# Mutating a minibinder against a Helcobacillus alpha-1,2-fucosyltransferase

The target is alpha-1,2-fucosyltransferase from Helcobacillus.

Target sequence: MKIGIDFSERDLTDFSRRRLLTSPHFQRRLAAADAVRTEGEVLVNVRRGDYYTPQFRGRFGIDVRSYVERALALHRQYGPINGVRFVSDDVAWCREHLTDLVPGVPVEYGSAGESMFDDLAAVAAAPRLVLANSTFSYWGGFIASVLDPGAQIIGPAEHERGHDQNTPTWFPRAWKRLPVDWLDDPESPAIVG

Starting binder: MKEEVFALIEKEDDKYILYILFNDGYGGGLHLIIFKFEDYKDALKKFNFIIDKYDNALPYIKL

The two are predicted to dock like this:
């Protein structure tokens, strides 16, 4: 069994291009994502969930707000942000903690459907992305690069604090990778990012 | 969280290859498993077993 960070670029490209992207079911989801996307929109993928439990927070708990703020600032250098879409396992958290980072533009939450594959297709179809520190996000961003080499993709430089075990061994050269701030000492279990 | 799968059978080099891309509830990440079979009906049997086991499936047979 391999996760996306264990595959070669060629193997990921071959699987994406020849197998996933040729699926009528996945193509329908890509088309649905295109239909709901605002021109000039940046899609921000956010991972919360178990990464912010006491068990995992010390290893994977980035300061999402500070990272997203810096990533959006970088996207604005490429061109105006005409809208933002948050795709996340915790949309309520995004609404509460991230919406004020983008005053004056439309903000949408979620993909075109309820399936993980709807969320994956939303990330994969997006021309402008902010990725999370998860393998799900890495797959989505990689597929986006296969579909559109000109996609503007910003991701975190690390997925796991202080270790390369769950940080991908390679990233597409076109991605811009930003350093992340890690939340407090893992011995502080009550902290919510 | 729903467990979801993309499952594909294709023929390559006189073998039948079954690809399974799945999550373990979104929070566990995205995984790819590959099986190789000499006989199509063995590949199809495994494919149908996988499709029936997950809450949501994207089946794809490419021959």
């Amino acid at each position: 069994m391999k996760i996306g960070i264990d595959f070669s670029e060629r193997d990921l490209t071959d699987f994406s291009r020849r197998r996933l992207l040729t699926s009528p079911h996945f193509q329908r989801r890509l088309a649905a994502a295109d239909a709901v996307r605002t021109e000039g929109e940046v899609l921000v993928n956010v991972r919360r969930g178990d990464y912010y439990t006491p068990q995992f927070r010390g290893r994977f708990g980035i300061d999402v707000r500070s990272y997203v703020e810096r990533a959006l600032a970088l996207h604005r250098q490429y061109g105006p942000i005409n809208g933002v879409r948050f795709v996340s396992d915790d949309v309520a958290w995004c609404r509460e903690h991230l919406t004020d980072l983008v005053p004056g533009v439309p903000v949408e939450y979620g993909s075109a459907g309820e399936s993980m594959f709807d969320d994956l297709a939303a990330v994969a179809a997006a021309p402008r992305l902010v990725l999370a520190n998860s393998t799900f996000s890495y797959w989505g961003g990689f597929i986006a690069s296969v579909l559109d080499p000109g996609a503007q993709i910003i991701g975190p430089a690390e997925h796991e604090r202080g270790h390369d075990q769950n940080t991908p061994t390679w990233f597409p050269r076109a991605w811009k990778r930003l350093p992340v701030d890690w939340l407090d000492d893992p011995e502080s279990p009550a902290i919510v990012g | 969280m729903k467990e979801e799968v993309f499952a594909l059978i294709e023929k390559e080099d006189d073998k039948y290859i079954l690809y399974i891309l799945f999550n373990d509830g979104y929070g566990g990440g995205l995984h790819l498993i590959i099986f190789k079979f000499e006989d199509y009906k063995d590949a199809l049997k495994k494919f149908n077993f996988i499709i029936d086991k997950y809450d949501n499936a994207l089946p794809y047979i490419k021959l």

Every structure and outcome here is a computer prediction, and nothing was measured in a lab.

## The central strands and their connecting loop

So here's the deal with the L21E+G27D+L30G variant: it is predicted to bind far worse than the starting design. Originally, binder Leu21 and Leu30 lie against a hydrophobic patch of the target (Phe15, Met116, Leu120, Trp139), and Gly27's backbone hydrogen-bonds to target Arg47. The variant has no reliable placement. Losing the leucines is a plausible cause, but the mutations can't be judged separately.

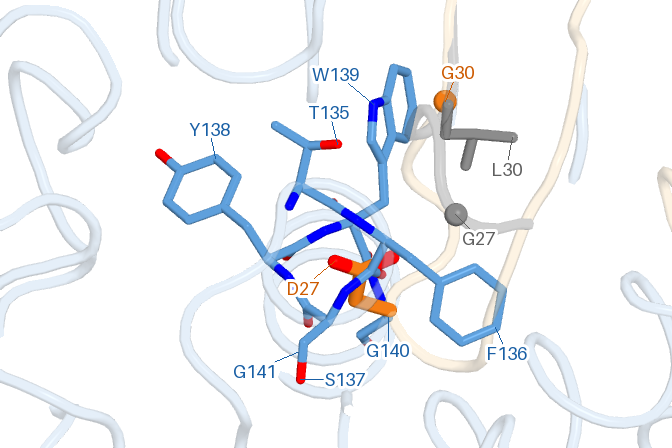
L30G and G27D, laid onto the earlier pose near target Thr135, Phe136 and Trp139, with old side chains gray, new ones orange and target residues blue. Dashes in these pictures mark polar contacts in a single prediction; the text follows the consensus of the predictions, so the two can differ.

## The first strand and target Arg19

The model suggests that E10V leaves affinity lower than before. Binder Glu10 forms a salt bridge with target Arg19, and valine touches that arginine without pairing with its charge. Binder Tyr60 also loses its hydrogen bonds to target Thr22. A new salt bridge from binder Glu12 to target Arg18 apparently doesn't compensate.

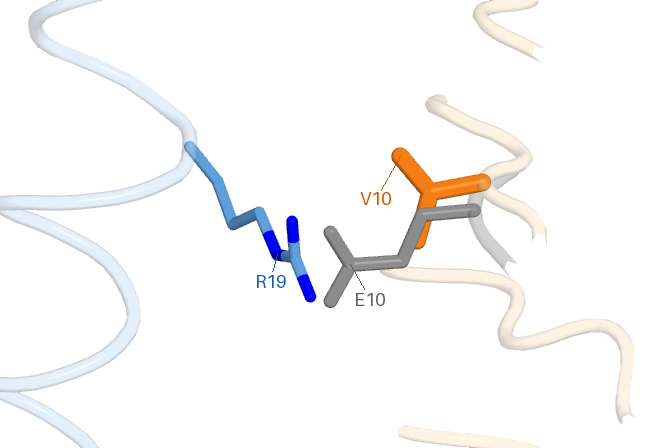
E10V beside target Arg19.

The E10Y variant is predicted to be a far weaker binder than the running best. Tyrosine also rests against target Arg19 without a salt bridge, while binder Phe6 loses target Phe15 and binder Leu21 loses target Trp139. With valine and tyrosine both falling short, position 10 probably needs the negative charge.

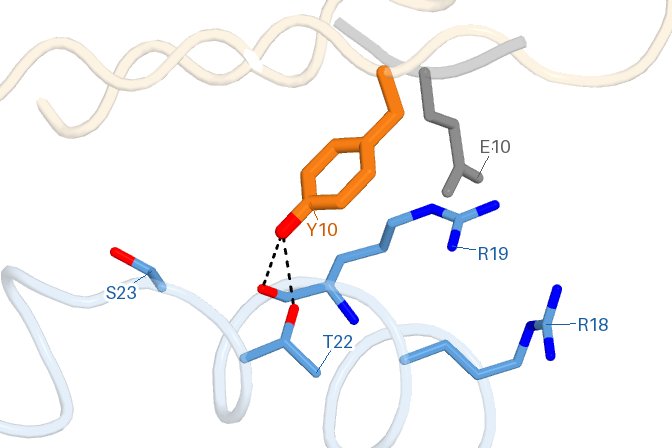
E10Y with target Arg18, Arg19, Thr22 and Ser23.

With L8H, the deal is that predicted binding gets worse. Histidine touches target Arg19 just as binder Leu8 does, but neighboring Glu10 no longer lies snugly against that arginine. A leucine may suit the hydrocarbon part of the arginine's side chain better than a polar ring does.

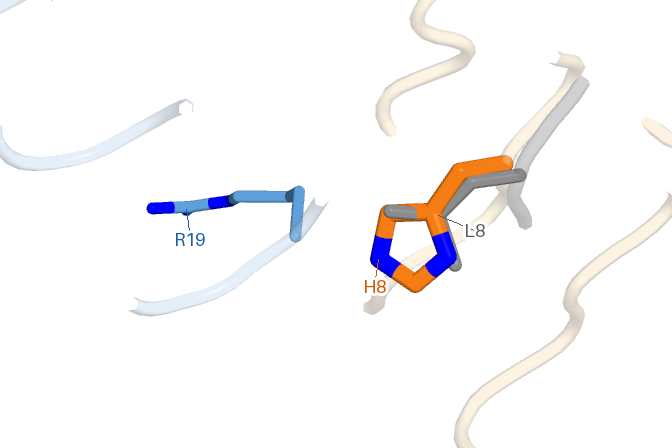
L8H beside target Arg19.

## The loop, the last strand and the helices they face

The model puts affinity far lower after Y26N+P59Y+K62T. In the running best, binder Tyr26 has no lasting contact, Pro59 grazes target His25, and Lys62 hydrogen-bonds to the backbone of target Arg18. Threonine may be too short for that bond, but the variant can't be docked with confidence, so the cause stays open.

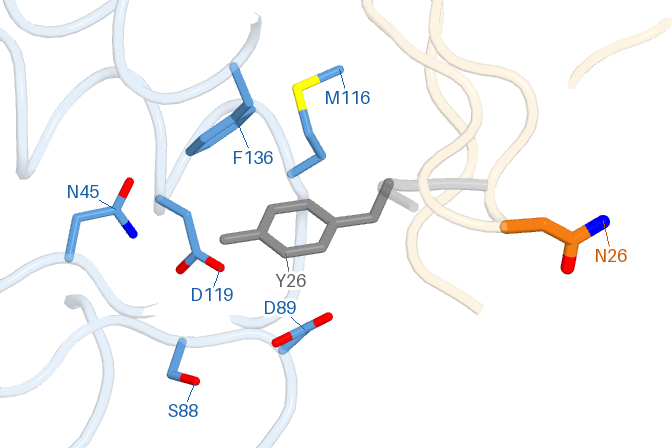
Y26N laid onto the earlier pose, near target Asn45, Ser88, Asp89 and Phe136.

The F6L+Y26W variant is expected to be a much weaker binder than the running best. Binder Phe6 normally nestles among target Phe15, Leu20, Ser23 and Phe117, whereas Tyr26 has no consistent partner. The model finds no convincing arrangement for the variant. Leucine could underfill the ring's space, though the bulky tryptophan may contribute too.

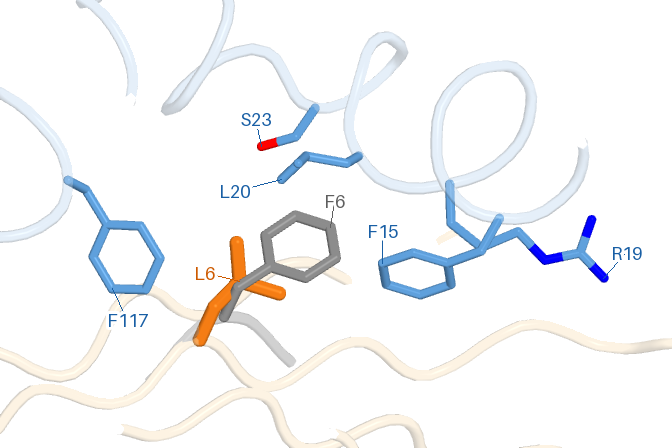
F6L among target Phe15, Arg19, Leu20, Ser23 and Phe117.

Here's the deal with E4S+Y19D: it binds far worse in the prediction. Binder Glu4 hydrogen-bonds to target Ser115 and the Met116 backbone, while binder Tyr19 leans on target Phe15 and Arg19 and hydrogen-bonds to the latter. The variant's position is too uncertain to read contacts from, but both replacements are shorter and may not reach those partners.

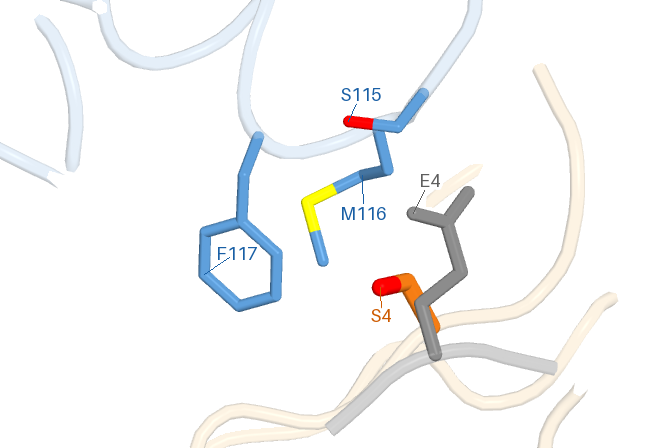
E4S next to target Ser115, Met116 and Phe117.

The model suggests that G27S+Y60E+K62R leaves affinity higher than before. Binder Ser27 keeps the backbone hydrogen bond to target Arg47 and adds close contact with it. Glu60 gives up the tyrosine's contacts with target Thr22 and Pro24 and hydrogen-bonds to Ser23 instead. Binder Arg62 bonds to target Thr22 and the backbones of Arg18 and Arg19, a spread that suits arginine's multiple hydrogen-bond donors. No single mutation can be credited, and all three carry forward.

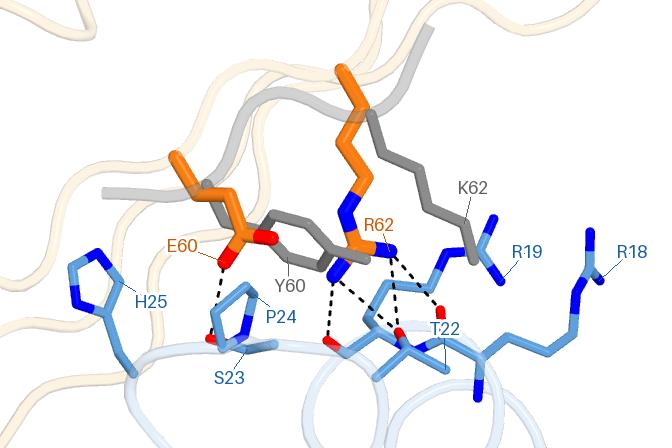
Y60E and K62R along target Arg18, Arg19, Thr22 and Ser23.

The E4A+Y26R+R62L variant is predicted to be far weaker than this new running best. Binder Ala4 still touches target Met116 and Phe117 but loses glutamate's hydrogen bonds, and Leu62 loses all of arginine's contacts. Binder Tyr26, which in the running best now meets target Asn45, Ser88, Asp89 and Phe136, becomes an arginine that salt-bridges to target Glu114 and Asp119. Those new charge pairs seem not to cover the losses.

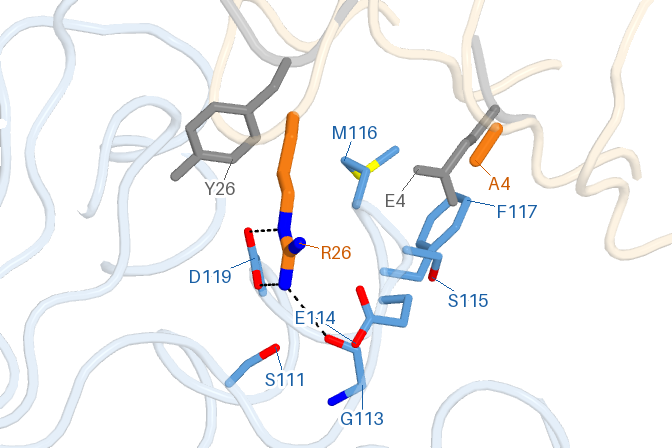
Y26R and E4A near target Glu114, Ser115, Met116, Phe117 and Asp119.

As for E4S+E10P+L30M, the predicted binding is much worse. Binder Ser4 lacks glutamate's hydrogen bonds, and Pro10 drops the salt bridge to target Arg19 while putting a proline into a strand. Binder Met30 stays in the hydrophobic patch, trading target Leu120 for side-chain contact with Thr135 and Phe136. Binder Arg62 also ends up near the like charge of target Arg19. With so much changed, methionine itself can't be judged.

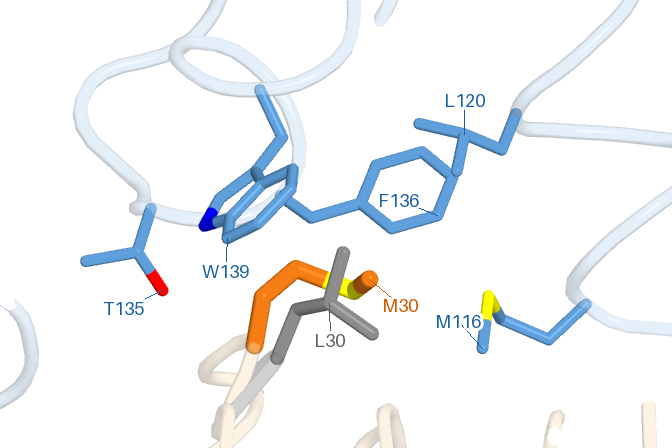
L30M among target Met116, Leu120, Thr135, Phe136 and Trp139.

## Around target Arg47 and away from the interface

The model suggests that G28T raises affinity. Binder Gly28 only brushes target Arg47, whereas threonine rests against it and forms a hydrogen bond. A small side chain with a hydroxyl seems well matched to this arginine, and here the mutation is tested alone. It joins the running best.

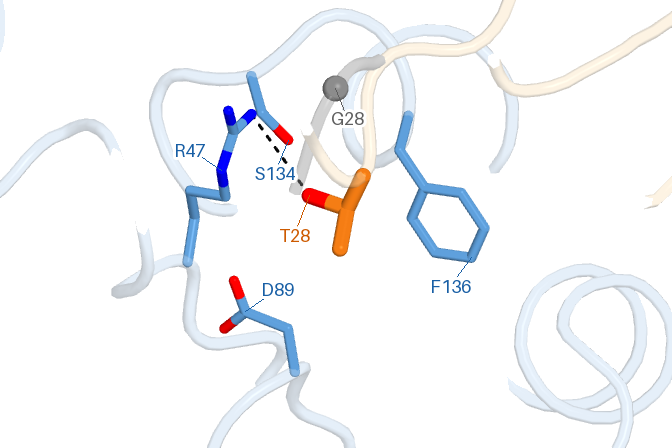
G28T near target Arg47, Asp89, Ser134 and Phe136, with the old binder laid onto the new pose.

The E3K+I33S variant is a stronger predicted binder than the running best. Neither binder position, 3 in a loop or 33 in the third strand, holds a consistent target contact just before or after the change. The contacts don't explain this gain. Both mutations are kept.

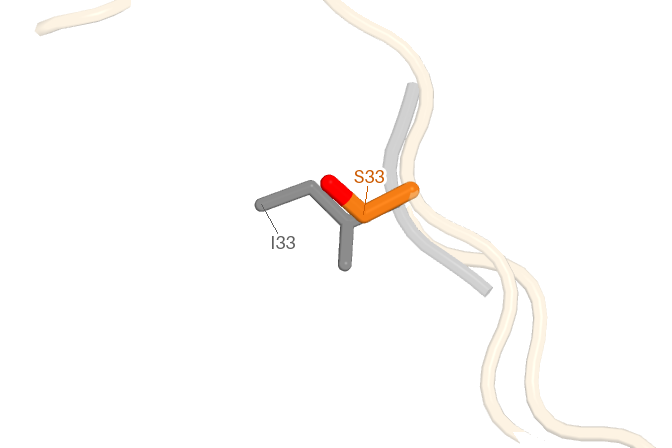
I33S, with no target residue close enough to be drawn.

## The sheet face and the binder's helix

So here's the deal with E4M+F6M+L8M: the model has it binding far worse. Binder Met4 stays against target Met116 and Phe117 without the hydrogen bonds, Met6 loses the ring's contacts with target Phe15 and Ser23, and Met8 still touches target Arg19. Binder Leu21 also slips off target Phe15. Flexible methionines apparently can't supply the same mix of polar bonds and aromatic shape.

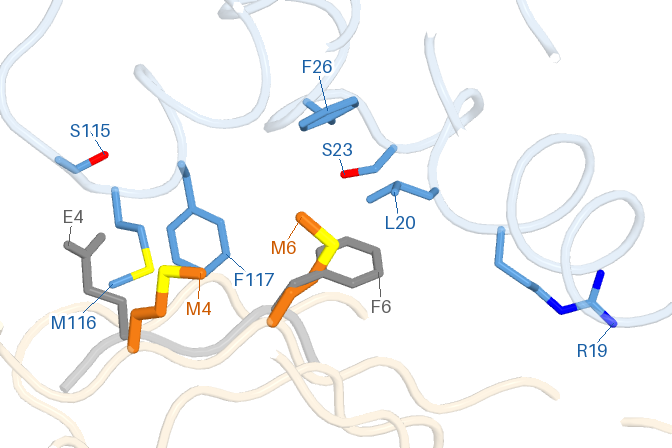
F6M and E4M near target Leu20, Ser23, Ser115, Met116 and Phe117.

The model suggests that E10Y+E12Y+L58T leaves affinity far below where it was. Both binder salt bridges to target Arg19 disappear, with Tyr10 merely touching it and Tyr12 finding no regular partner. Binder Thr58 keeps target His25 but loses the leucine's contacts with Arg29 and Phe117. E10Y was already costly alone in the starting design, so the others' share is unclear.

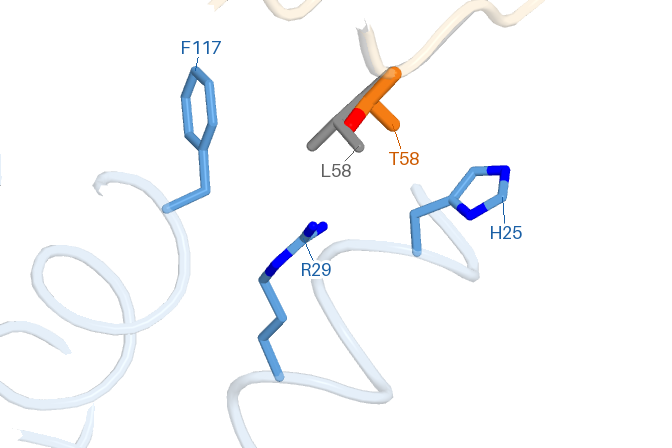
L58T facing target His25, Arg29 and Phe117.

The L21Q+N23Q+E60D variant is computed to be a far weaker binder than the running best. Binder Leu21 touches target Phe15, Leu20, Phe117 and Trp139, and polar glutamine retains only Phe15. Binder Gln23 meets target Met116 as the asparagine does, while the shorter Asp60 loses the hydrogen bond to target Ser23. Binder Pro59's backbone bond to target His25 goes too. Poorer hydrophobic fit and shorter reach could both matter.

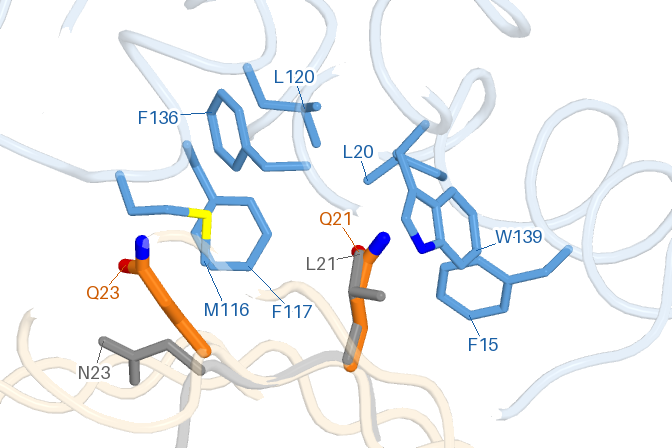
L21Q and N23Q near target Phe15, Leu20, Met116, Phe117 and Trp139.

With D52S, the deal is that predicted binding stays about the same. Position 52 sits in the binder's helix, where neither aspartate nor serine engages the target, which fits the lack of effect. The running best keeps Asp52.

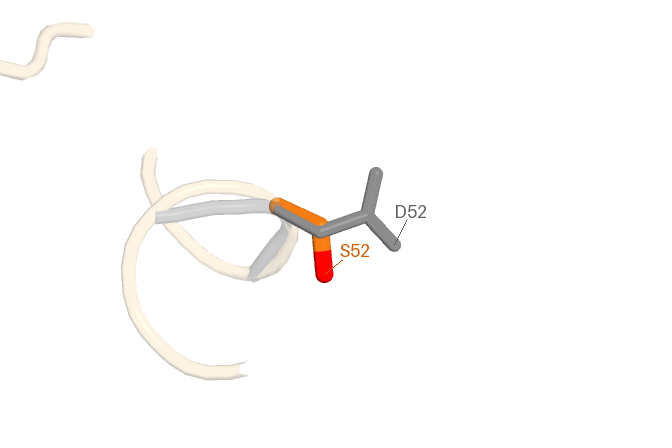
D52S, with no target residue near enough to show.

## What this target wants from a binder

The best design overall carries E3K+G27S+G28T+I33S+Y60E+K62R. It is predicted to bind far better than the start, with a confidently modelled interface.

Final binder: MKKEVFALIEKEDDKYILYILFNDGYSTGLHLSIFKFEDYKDALKKFNFIIDKYDNALPEIRL

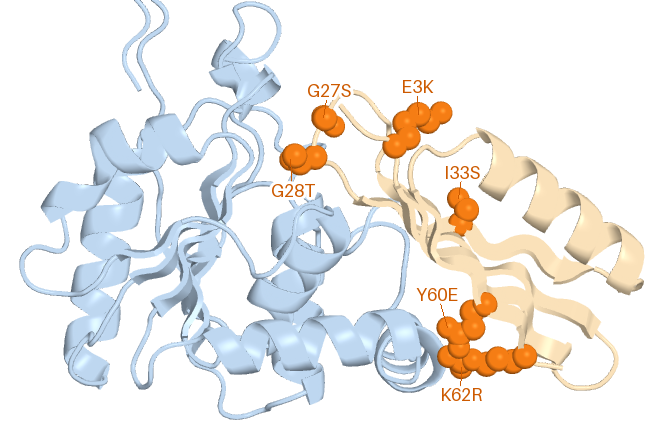
The whole final complex, with the target pale blue, the binder pale orange and the side chains that differ from the start as orange spheres.

The predictions favor a hydrophobic center on the binder's sheet: Phe6, Tyr19, Leu21, Leu30 and Leu32 cover the target patch built around Phe15, Phe117 and Trp139, with binder Leu58 alongside. Variants that shrink these residues or make them polar fare poorly, though those tested always come with other mutations.

Around that center, the predictions favor specific polar partners. Target Arg19 pairs with binder Glu10 and Glu12, with Leu8 beside it, and target Arg47 suits a small hydrogen-bonding residue, binder Thr28. Single mutations support the choices at positions 8, 10 and 28. Evidence from combined mutations favors binder Glu4 for target Ser115 and the Met116 backbone, Glu60 for target Ser23, and Arg62 for target Thr22 and the Arg18 and Arg19 backbones.

On this evidence, avoid removing the negative charge at binder position 10, putting polar residues into the hydrophobic center, or replacing the hydrogen-bonding side chains at its edges with shorter or nonpolar ones.